Biochemist: The target is a bacterial Pleckstrin homology domain-containing protein from Apilactobacillus, and the chain here may be only one domain of it. The binder is a 65-residue minibinder. These are the two starting sequences.
Target: MKNDIKIIDNELIIKLGGFSRITKNNFTIPINNIDGVTIDKGIVLDSKGIKNPGINFNGLINGTFIKNGQKSFWNVSKNDVPIVIRLHNEKYDQLVLGIDNTEIVDEINNLV
Starting binder: QRITFDEEKFRRNFEGFSRSRDYDTALRFFSRLRDALRAQGPDAAEDLALVEQAMRELERRRARQ

Predicted structure:
């Protein structure tokens, strides 16, 4: 599955891959609302908290999760590198997205 | 160029990077912040000290991995 992440005019544009493309609108996030981005290869094994309105299909983790008052949106598969995009002043406190090219991590972090 | 140091954002990032244990990404992130604060001169001295302390702690944690 391929999430497409681009930086355009001080915004992060995220086009979701896989089934999320059908069930959820893409994200447009002002760079000023991003705290930082990290790679977290172990996060898919962690407890995600409560509530998943999406479908867990063939190793794909998709949907909204709430843990300790933190709201996260997940779209990641086993074969991806999971990244965590930490946010403020947004609907979600973080996005957990699978990517195949980690260069975007430093590209975002250099702007925030 | 002058930056505005956001201490709350700094604290959230230190916690987030620590939770992910991605110390290489964290150190790259904070080294850019450190270098920007160094360029601003003595008015940034307290903020610079916080960032340098965080980087030393992240380096210690990486070394224990």
Which part of the target does the binder sit on?

Structural biologist: It sits on a strand running from target Asp35 to Ile39, with Arg86 on a neighboring strand, and on a helix near the end of the chain that includes Asp106, Asn109 and Asn110. The binder's first two helices and the loop between them cover this site. Every structure and every change in binding here is computed, not measured, so real binding is unknown. Each round edits the running best, and edits are carried forward only if they are predicted to bind better.

Biochemist: The first round is S20A/M55L. Ser20, in helix 1, packs on target Thr38 and Asp40 and hydrogen-bonds to Asp40. Met55, in helix 3, has no steady target contact. What happens?

Structural biologist: The pair is predicted to bind better, so both edits carry forward. Ala20 still packs on target Asp40 but loses the hydrogen bond, while the binder's Phe17 now also packs on target Val37. The contacts don't fully explain the gain, and the two edits can't be separated.

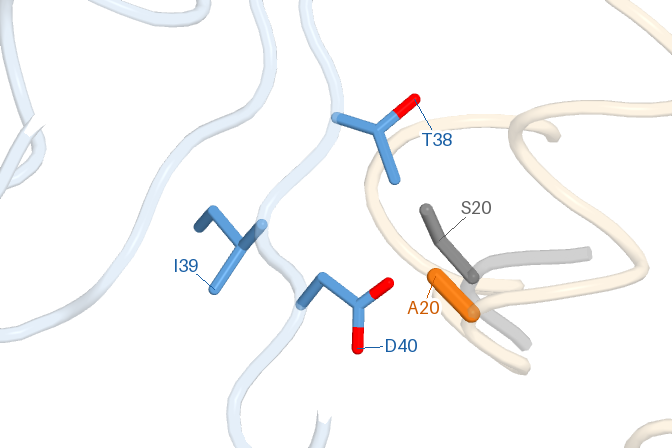
Close-up of S20A with target Thr38, Ile39 and Asp40; here and in the other close-ups the old side chain is gray, the new one orange and the target's residues blue. In every panel, a dashed line is a polar contact in that particular model; the text follows the consensus of the predictions, so the two can differ.

Biochemist: Next is R12P/G16S, both in helix 1. Arg12 forms a salt bridge with target Asp35, and Gly16 lies lightly against target Thr38 and Arg86. How does that do?

Structural biologist: It is strongly disfavored by the calculation, and the prediction no longer places the binder reliably. Proline has no charge to offer Asp35 and tends to disrupt a helix, which may be why. The share due to G16S is unknown.

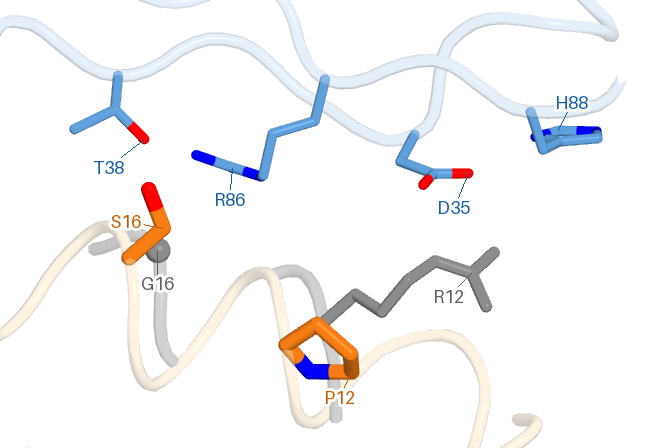
Close-up of R12P/G16S, laid onto the earlier design's pose, with target Asp35, Thr38, Arg86 and His88.

Biochemist: R12P comes back, this time as R12P/F17A. Phe17, also in helix 1, packs on target Val37 and Thr38. What is the effect?

Structural biologist: The pair is predicted to be very harmful, again without a trustworthy placement. Alanine is much smaller than phenylalanine and would cover less of Val37 and Thr38, so both edits plausibly hurt.

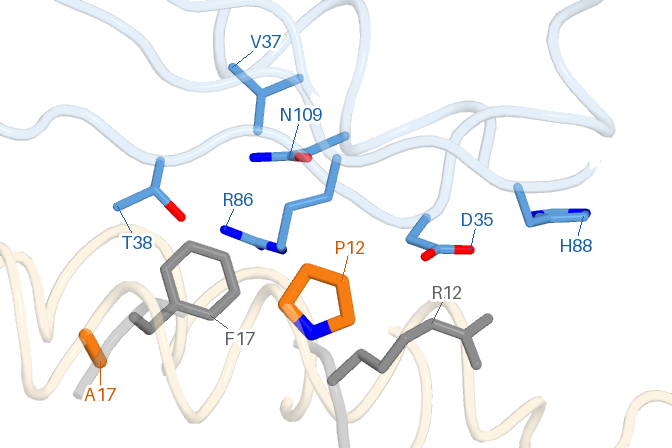
Close-up of R12P/F17A, laid onto the earlier design's pose, with target residues including Asp35, Val37, Thr38 and Arg86.

Biochemist: Now A20R/R28E. Ala20 packs on target Asp40, and Arg28, in helix 2, packs on target Asp106 and forms a salt bridge with it. Does swapping these charges matter?

Structural biologist: It is predicted to bind far worse, and the modelled interface is lost. Glu28 would bring a negative charge toward the negative Asp106, a likely source of repulsion. What A20R contributes can't be told from this round.

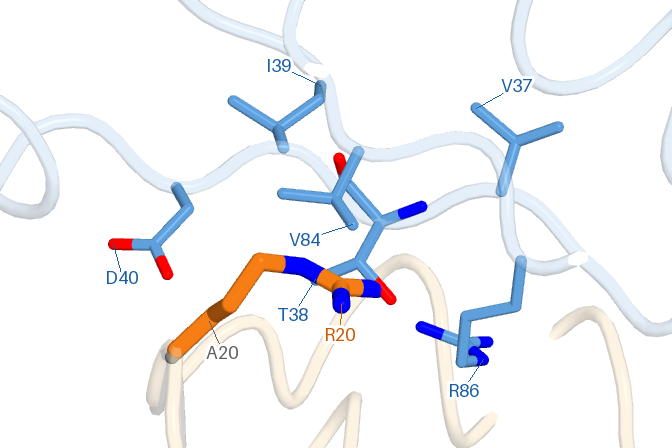
Close-up of A20R, laid onto the earlier design's pose, with target residues including Thr38, Ile39, Asp40 and Arg86.

Biochemist: The next round is R12L/F29L. Arg12 has its salt bridge with target Asp35, and Phe29, in helix 2, packs on target Asn109 and Val112. Is leucine accepted at both?

Structural biologist: No, the calculation disfavors the pair by a wide margin and gives no dependable pose. Leucine can't form a salt bridge with Asp35, which may be part of the reason, but F29L is not tested alone.

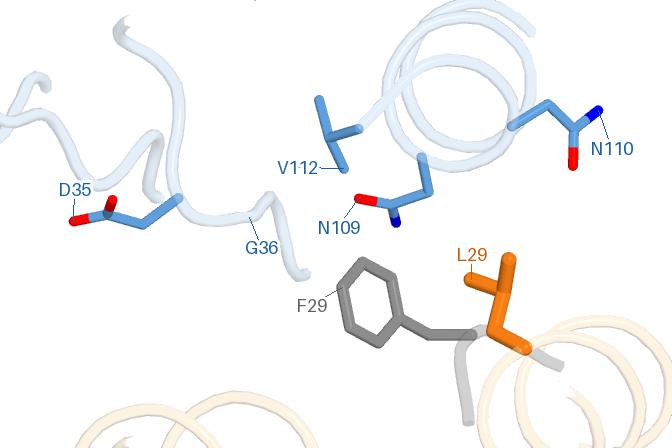
Close-up of F29L with target Asp35, Gly36, Asn109, Asn110 and Val112.

Biochemist: Then D22S/R28L. Asp22, in the loop between the helices, packs on target Thr38 and Ile39 and hydrogen-bonds to the backbone of Ile39. Arg28 has its salt bridge with target Asp106. What changes?

Structural biologist: The pair is predicted to bind worse, though the drop is less severe than in the rounds just before. The binder also settles in a different pose. Ser22 now only grazes target Lys67, while Leu28 packs on target Asp40 and makes a hydrogen bond to Thr38 through its own backbone. Leucine can't replace the charge pairing with Asp106, which probably counts against it.

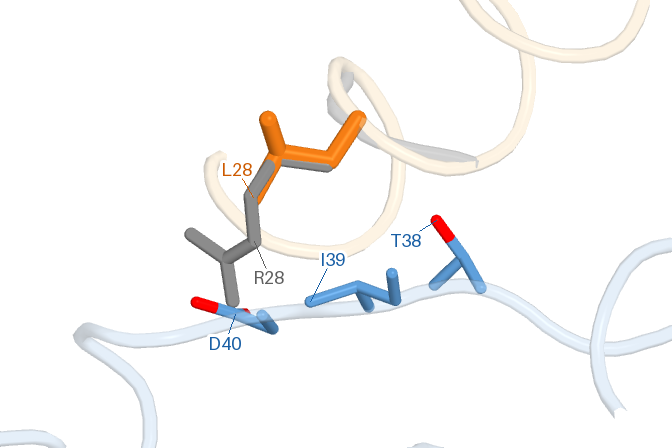
Close-up of R28L, with the old binder laid onto the new pose, and target Thr38, Ile39 and Asp40.

Biochemist: R12K/F17Y makes two conservative swaps. Arg12 pairs with target Asp35, and Phe17 packs on target Val37 and Thr38. Do the substitutes serve?

Structural biologist: The pair is predicted to be very harmful, with no settled pose. Lysine keeps the positive charge and tyrosine keeps the aromatic ring, so the contacts don't explain the size of the loss.

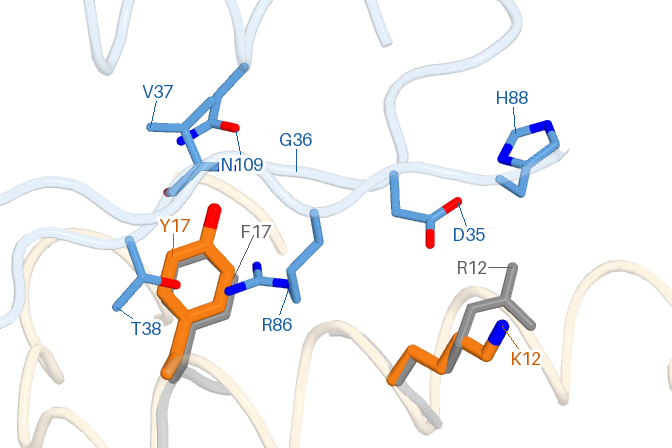
Close-up of R12K/F17Y, laid onto the earlier design's pose, with target residues including Asp35, Val37, Thr38 and Arg86.

Biochemist: What about A20M/F29S? Ala20 packs on target Asp40, and Phe29 on target Asn109 and Val112.

Structural biologist: It is predicted to bind far worse, and the binder's position becomes uncertain. Serine is small and polar, so it would likely pack less well than phenylalanine against Val112. Methionine's part, as a bulkier residue at 20, stays open.

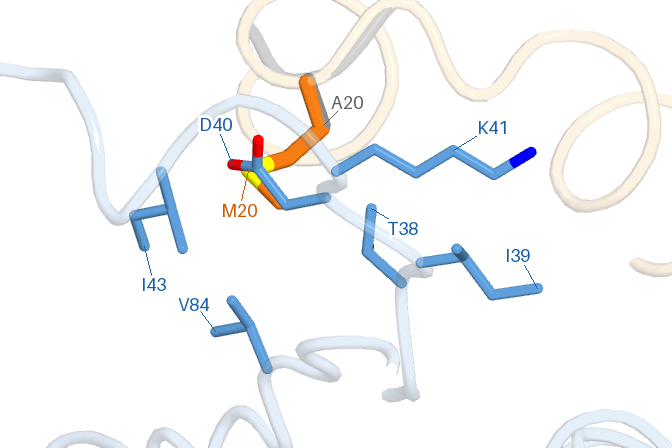
Close-up of A20M, laid onto the earlier design's pose, with target residues including Thr38, Ile39, Asp40 and Val84.

Biochemist: G16P/F17S changes two neighbors in helix 1. Gly16 touches target Thr38 and Arg86 lightly, and Phe17 packs on target Val37 and Thr38. What is predicted?

Structural biologist: A large loss in binding, with no pose to rely on. Proline may disturb the helix, and serine gives up the aromatic surface. Either could be enough, but the round doesn't say which.

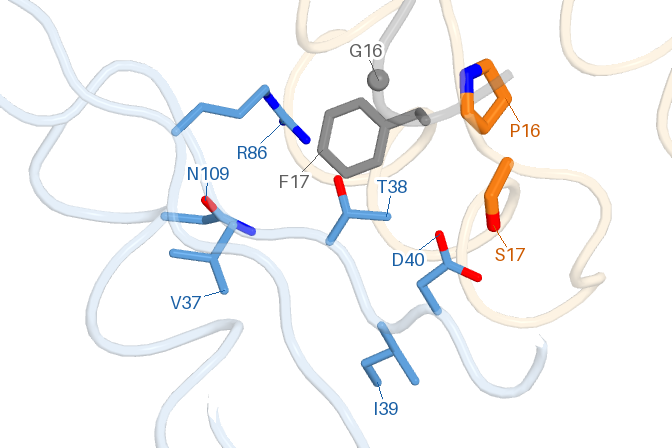
Close-up of G16P/F17S, laid onto the earlier design's pose, with target residues including Val37, Thr38, Asp40 and Arg86.

Biochemist: On to K9T/N13Q, also in helix 1. Lys9 packs on target Asp35. Asn13 packs there too, and hydrogen-bonds to Arg86 and to the backbone of Asp35 and Gly36. Can they be replaced?

Structural biologist: The calculation strongly disfavors it, and no firm interface remains. Threonine lacks lysine's charge, and glutamine is longer than asparagine, so it may not fit the same set of hydrogen bonds. The two effects are not separated.

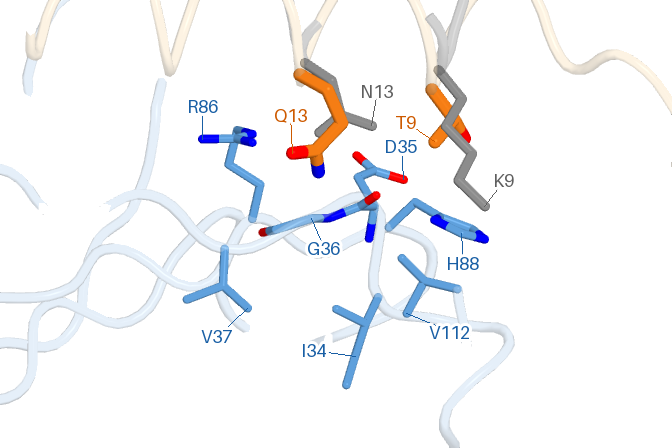
Close-up of K9T/N13Q, laid onto the earlier design's pose, with target residues including Asp35, Gly36, Val37 and Arg86.

Biochemist: R12K/D22Y follows. Arg12 pairs with target Asp35, and Asp22 packs on target Thr38 and Ile39 while hydrogen-bonding to the backbone of Ile39. How does it fare?

Structural biologist: It is predicted to bind far worse, and the model can't place it with confidence. Tyrosine is much larger than aspartate and carries no charge, so it may not fit where Asp22 sat. R12K may contribute as well.

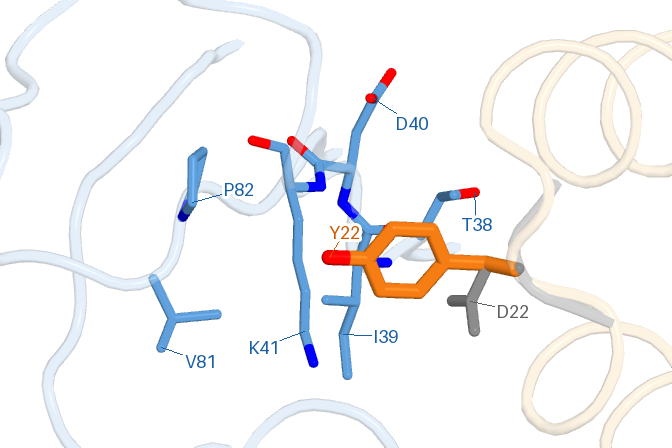
Close-up of D22Y, laid onto the earlier design's pose, with target residues including Thr38, Ile39, Asp40 and Lys41.

Biochemist: K9R/R28L keeps the charge at one position and removes it at the other. Lys9 packs on target Asp35, and Arg28 forms its salt bridge with target Asp106. What comes of that?

Structural biologist: The pair is predicted to be very harmful, and the pose is unreliable. Losing the charge opposite Asp106 is a plausible cause, but K9R can't be cleared.

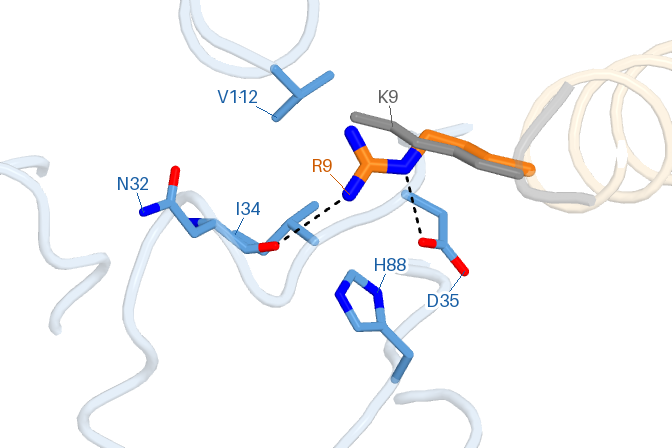
Close-up of K9R with target residues including Asn32, Ile34, Asp35 and His88.

Biochemist: Next, F29M/L33Y, both in helix 2. Phe29 packs on target Asn109 and Val112, and Leu33 has no steady target contact. What does the calculation say?

Structural biologist: It strongly favors the pair, which is predicted to bind far better, so both edits join the running best. Met29 keeps the packing on target Asn109. Tyr33 packs on Val112 and hydrogen-bonds to its backbone, and the binder's Arg32 gains hydrogen bonds to the backbone of Asn109 and Val112. Tyrosine offers both a ring and a polar group, which probably helps here, but the gain belongs to the pair.

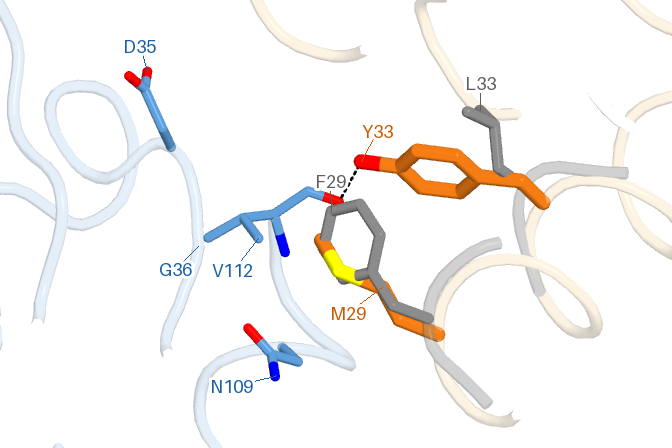
Close-up of F29M/L33Y with target Asp35, Gly36, Asn109 and Val112.

Biochemist: With those in place, K9Q/T25S. Lys9 packs on target Asp35, and Thr25, in helix 2, brushes several target residues, among them Val37, Ile39 and Asp106. Is this tolerated?

Structural biologist: It is predicted to bind far worse, with no convincing pose. Glutamine is polar but uncharged, so it would attract Asp35 less than lysine does. T25S is a small change whose effect remains unknown.

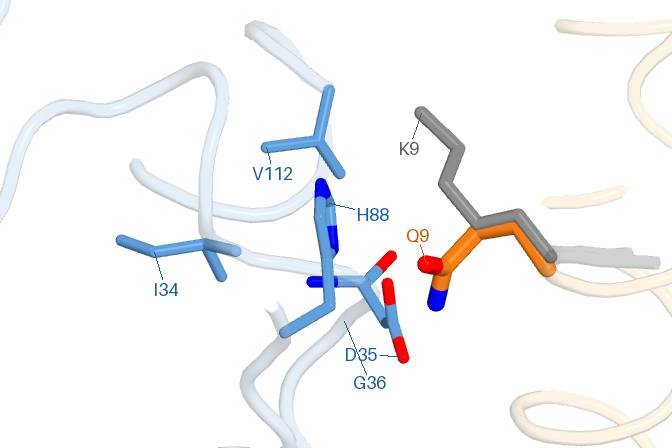
Close-up of K9Q, laid onto the earlier design's pose, with target Ile34, Asp35, Gly36, His88 and Val112.

Biochemist: F17R/M29F puts phenylalanine back at 29. Phe17 packs on target Val37 and Thr38, and Met29 on target Asn109. What is the result?

Structural biologist: The pair is heavily disfavored by the calculation, and the binder loses its defined position. A charged arginine is a poor match for Val37, which may explain much of it. Whether Phe29 also hurts beside Tyr33 is unresolved.

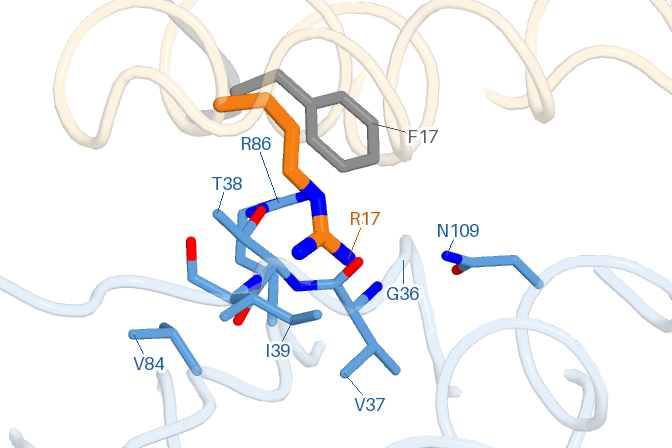
Close-up of F17R, laid onto the earlier design's pose, with target residues including Val37, Thr38, Arg86 and Asn109.

Biochemist: F17E/R32E introduces two acids. Phe17 packs on target Val37 and Thr38. Arg32 packs on target Asn110 and hydrogen-bonds to the backbone of Asn109 and Val112. What follows?

Structural biologist: It is predicted to be very harmful, and no stable arrangement emerges. Glutamate is shorter than arginine and opposite in charge, so it is unlikely to replace Arg32's hydrogen bonds, and at 17 it swaps a ring for a charge.

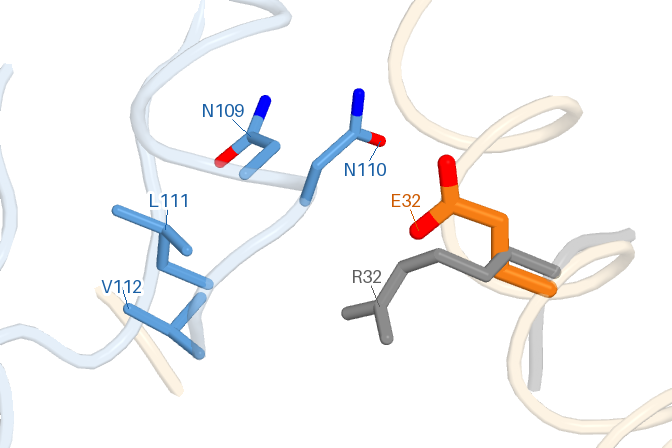
Close-up of R32E, laid onto the earlier design's pose, with target Asn109, Asn110, Leu111 and Val112.

Biochemist: R32N/Y33F changes the same stretch of helix 2. Arg32 has the contacts just described, and Tyr33 packs on target Val112 and hydrogen-bonds to its backbone. What now?

Structural biologist: The pair is predicted to bind far worse, in a shifted pose. Asn32 hydrogen-bonds to target Thr38 and to the backbone of Ile39, while Phe33 only skims Gly36, Val37 and Asn109. Phenylalanine lacks tyrosine's hydroxyl, so it can't make that side-chain hydrogen bond, a likely part of the loss.

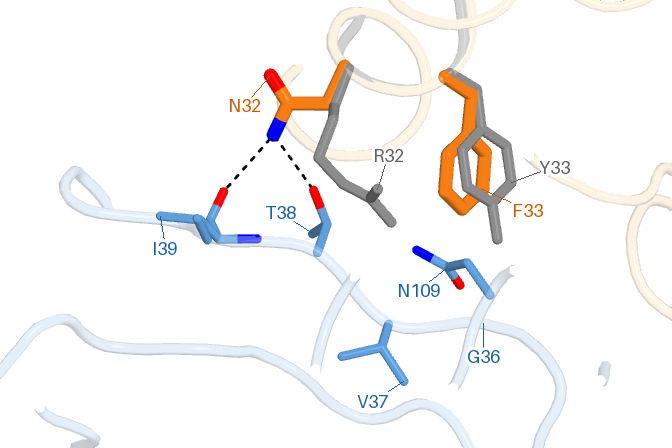
Close-up of R32N/Y33F, with the old binder laid onto the new pose, and target Gly36, Val37, Thr38, Ile39 and Asn109.

Biochemist: And G16I/L48A? Gly16 lies lightly against target Thr38 and Arg86, and Leu48, in helix 3, has no steady target contact.

Structural biologist: It is predicted to bind far worse, without a credible pose. Isoleucine is much bulkier than glycine and may crowd that spot. The contacts say nothing about L48A.

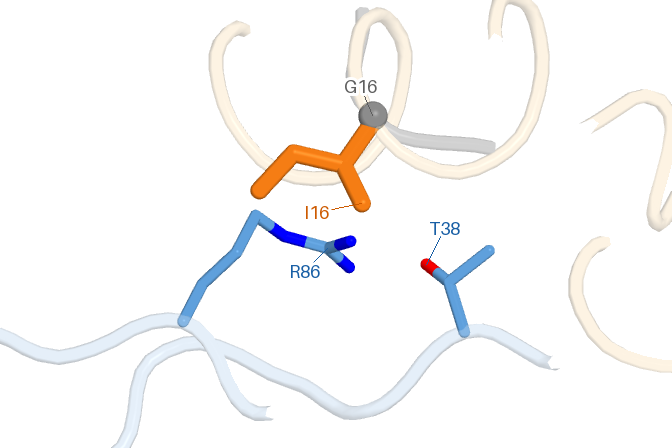
Close-up of G16I, laid onto the earlier design's pose, with target Thr38 and Arg86.

Biochemist: Where does that leave the running best?

Structural biologist: That was the last round, so the overall best is the starting binder with S20A/M55L and F29M/L33Y. It is predicted to bind far better than the start, with a confidently modelled interface.
Final binder: QRITFDEEKFRRNFEGFSRARDYDTALRMFSRYRDALRAQGPDAAEDLALVEQALRELERRRARQ

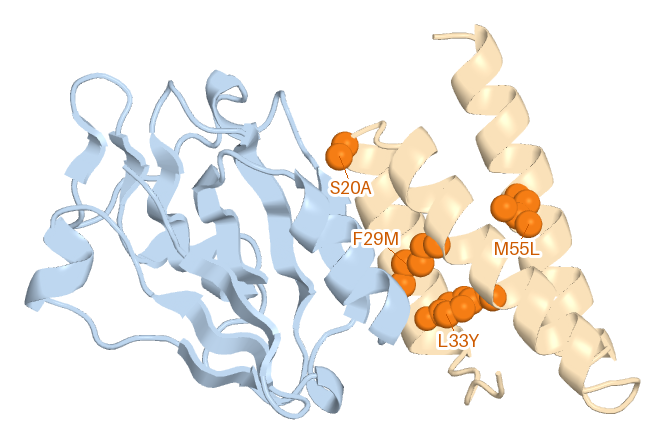
The whole final complex, with the target pale blue, the binder pale orange and the side chains that differ from the start shown as orange spheres.

Biochemist: So what does this target want from a binder?

Structural biologist: The predictions favor positive side chains facing the target's acids: Lys9 and Arg12 near Asp35, and Arg28 at Asp106. Even the charge-keeping swaps K9R and R12K sit in losing pairs, though neither is tested alone. Phe17 looks central against Val37 and Thr38, since alanine, serine, tyrosine, arginine and glutamate all appear in losing pairs there.

Small residues are favored at 16 and 20, where glycine and alanine remain. Asn13 and Asp22 are best kept for their hydrogen bonds to the target's backbone. In helix 2, the favored set is Met29 on Asn109, Arg32 reaching the backbone of Asn109 and Val112, and Tyr33 combining a ring with a hydrogen bond at Val112.

Biochemist: And what should a designer avoid?

Structural biologist: The predictions speak against proline at 12 or 16, acids at 17, 28 or 32, and loss of the positive charge at 9, 12 or 28. Every round changes two residues at once, so these are leanings about single positions, not proofs.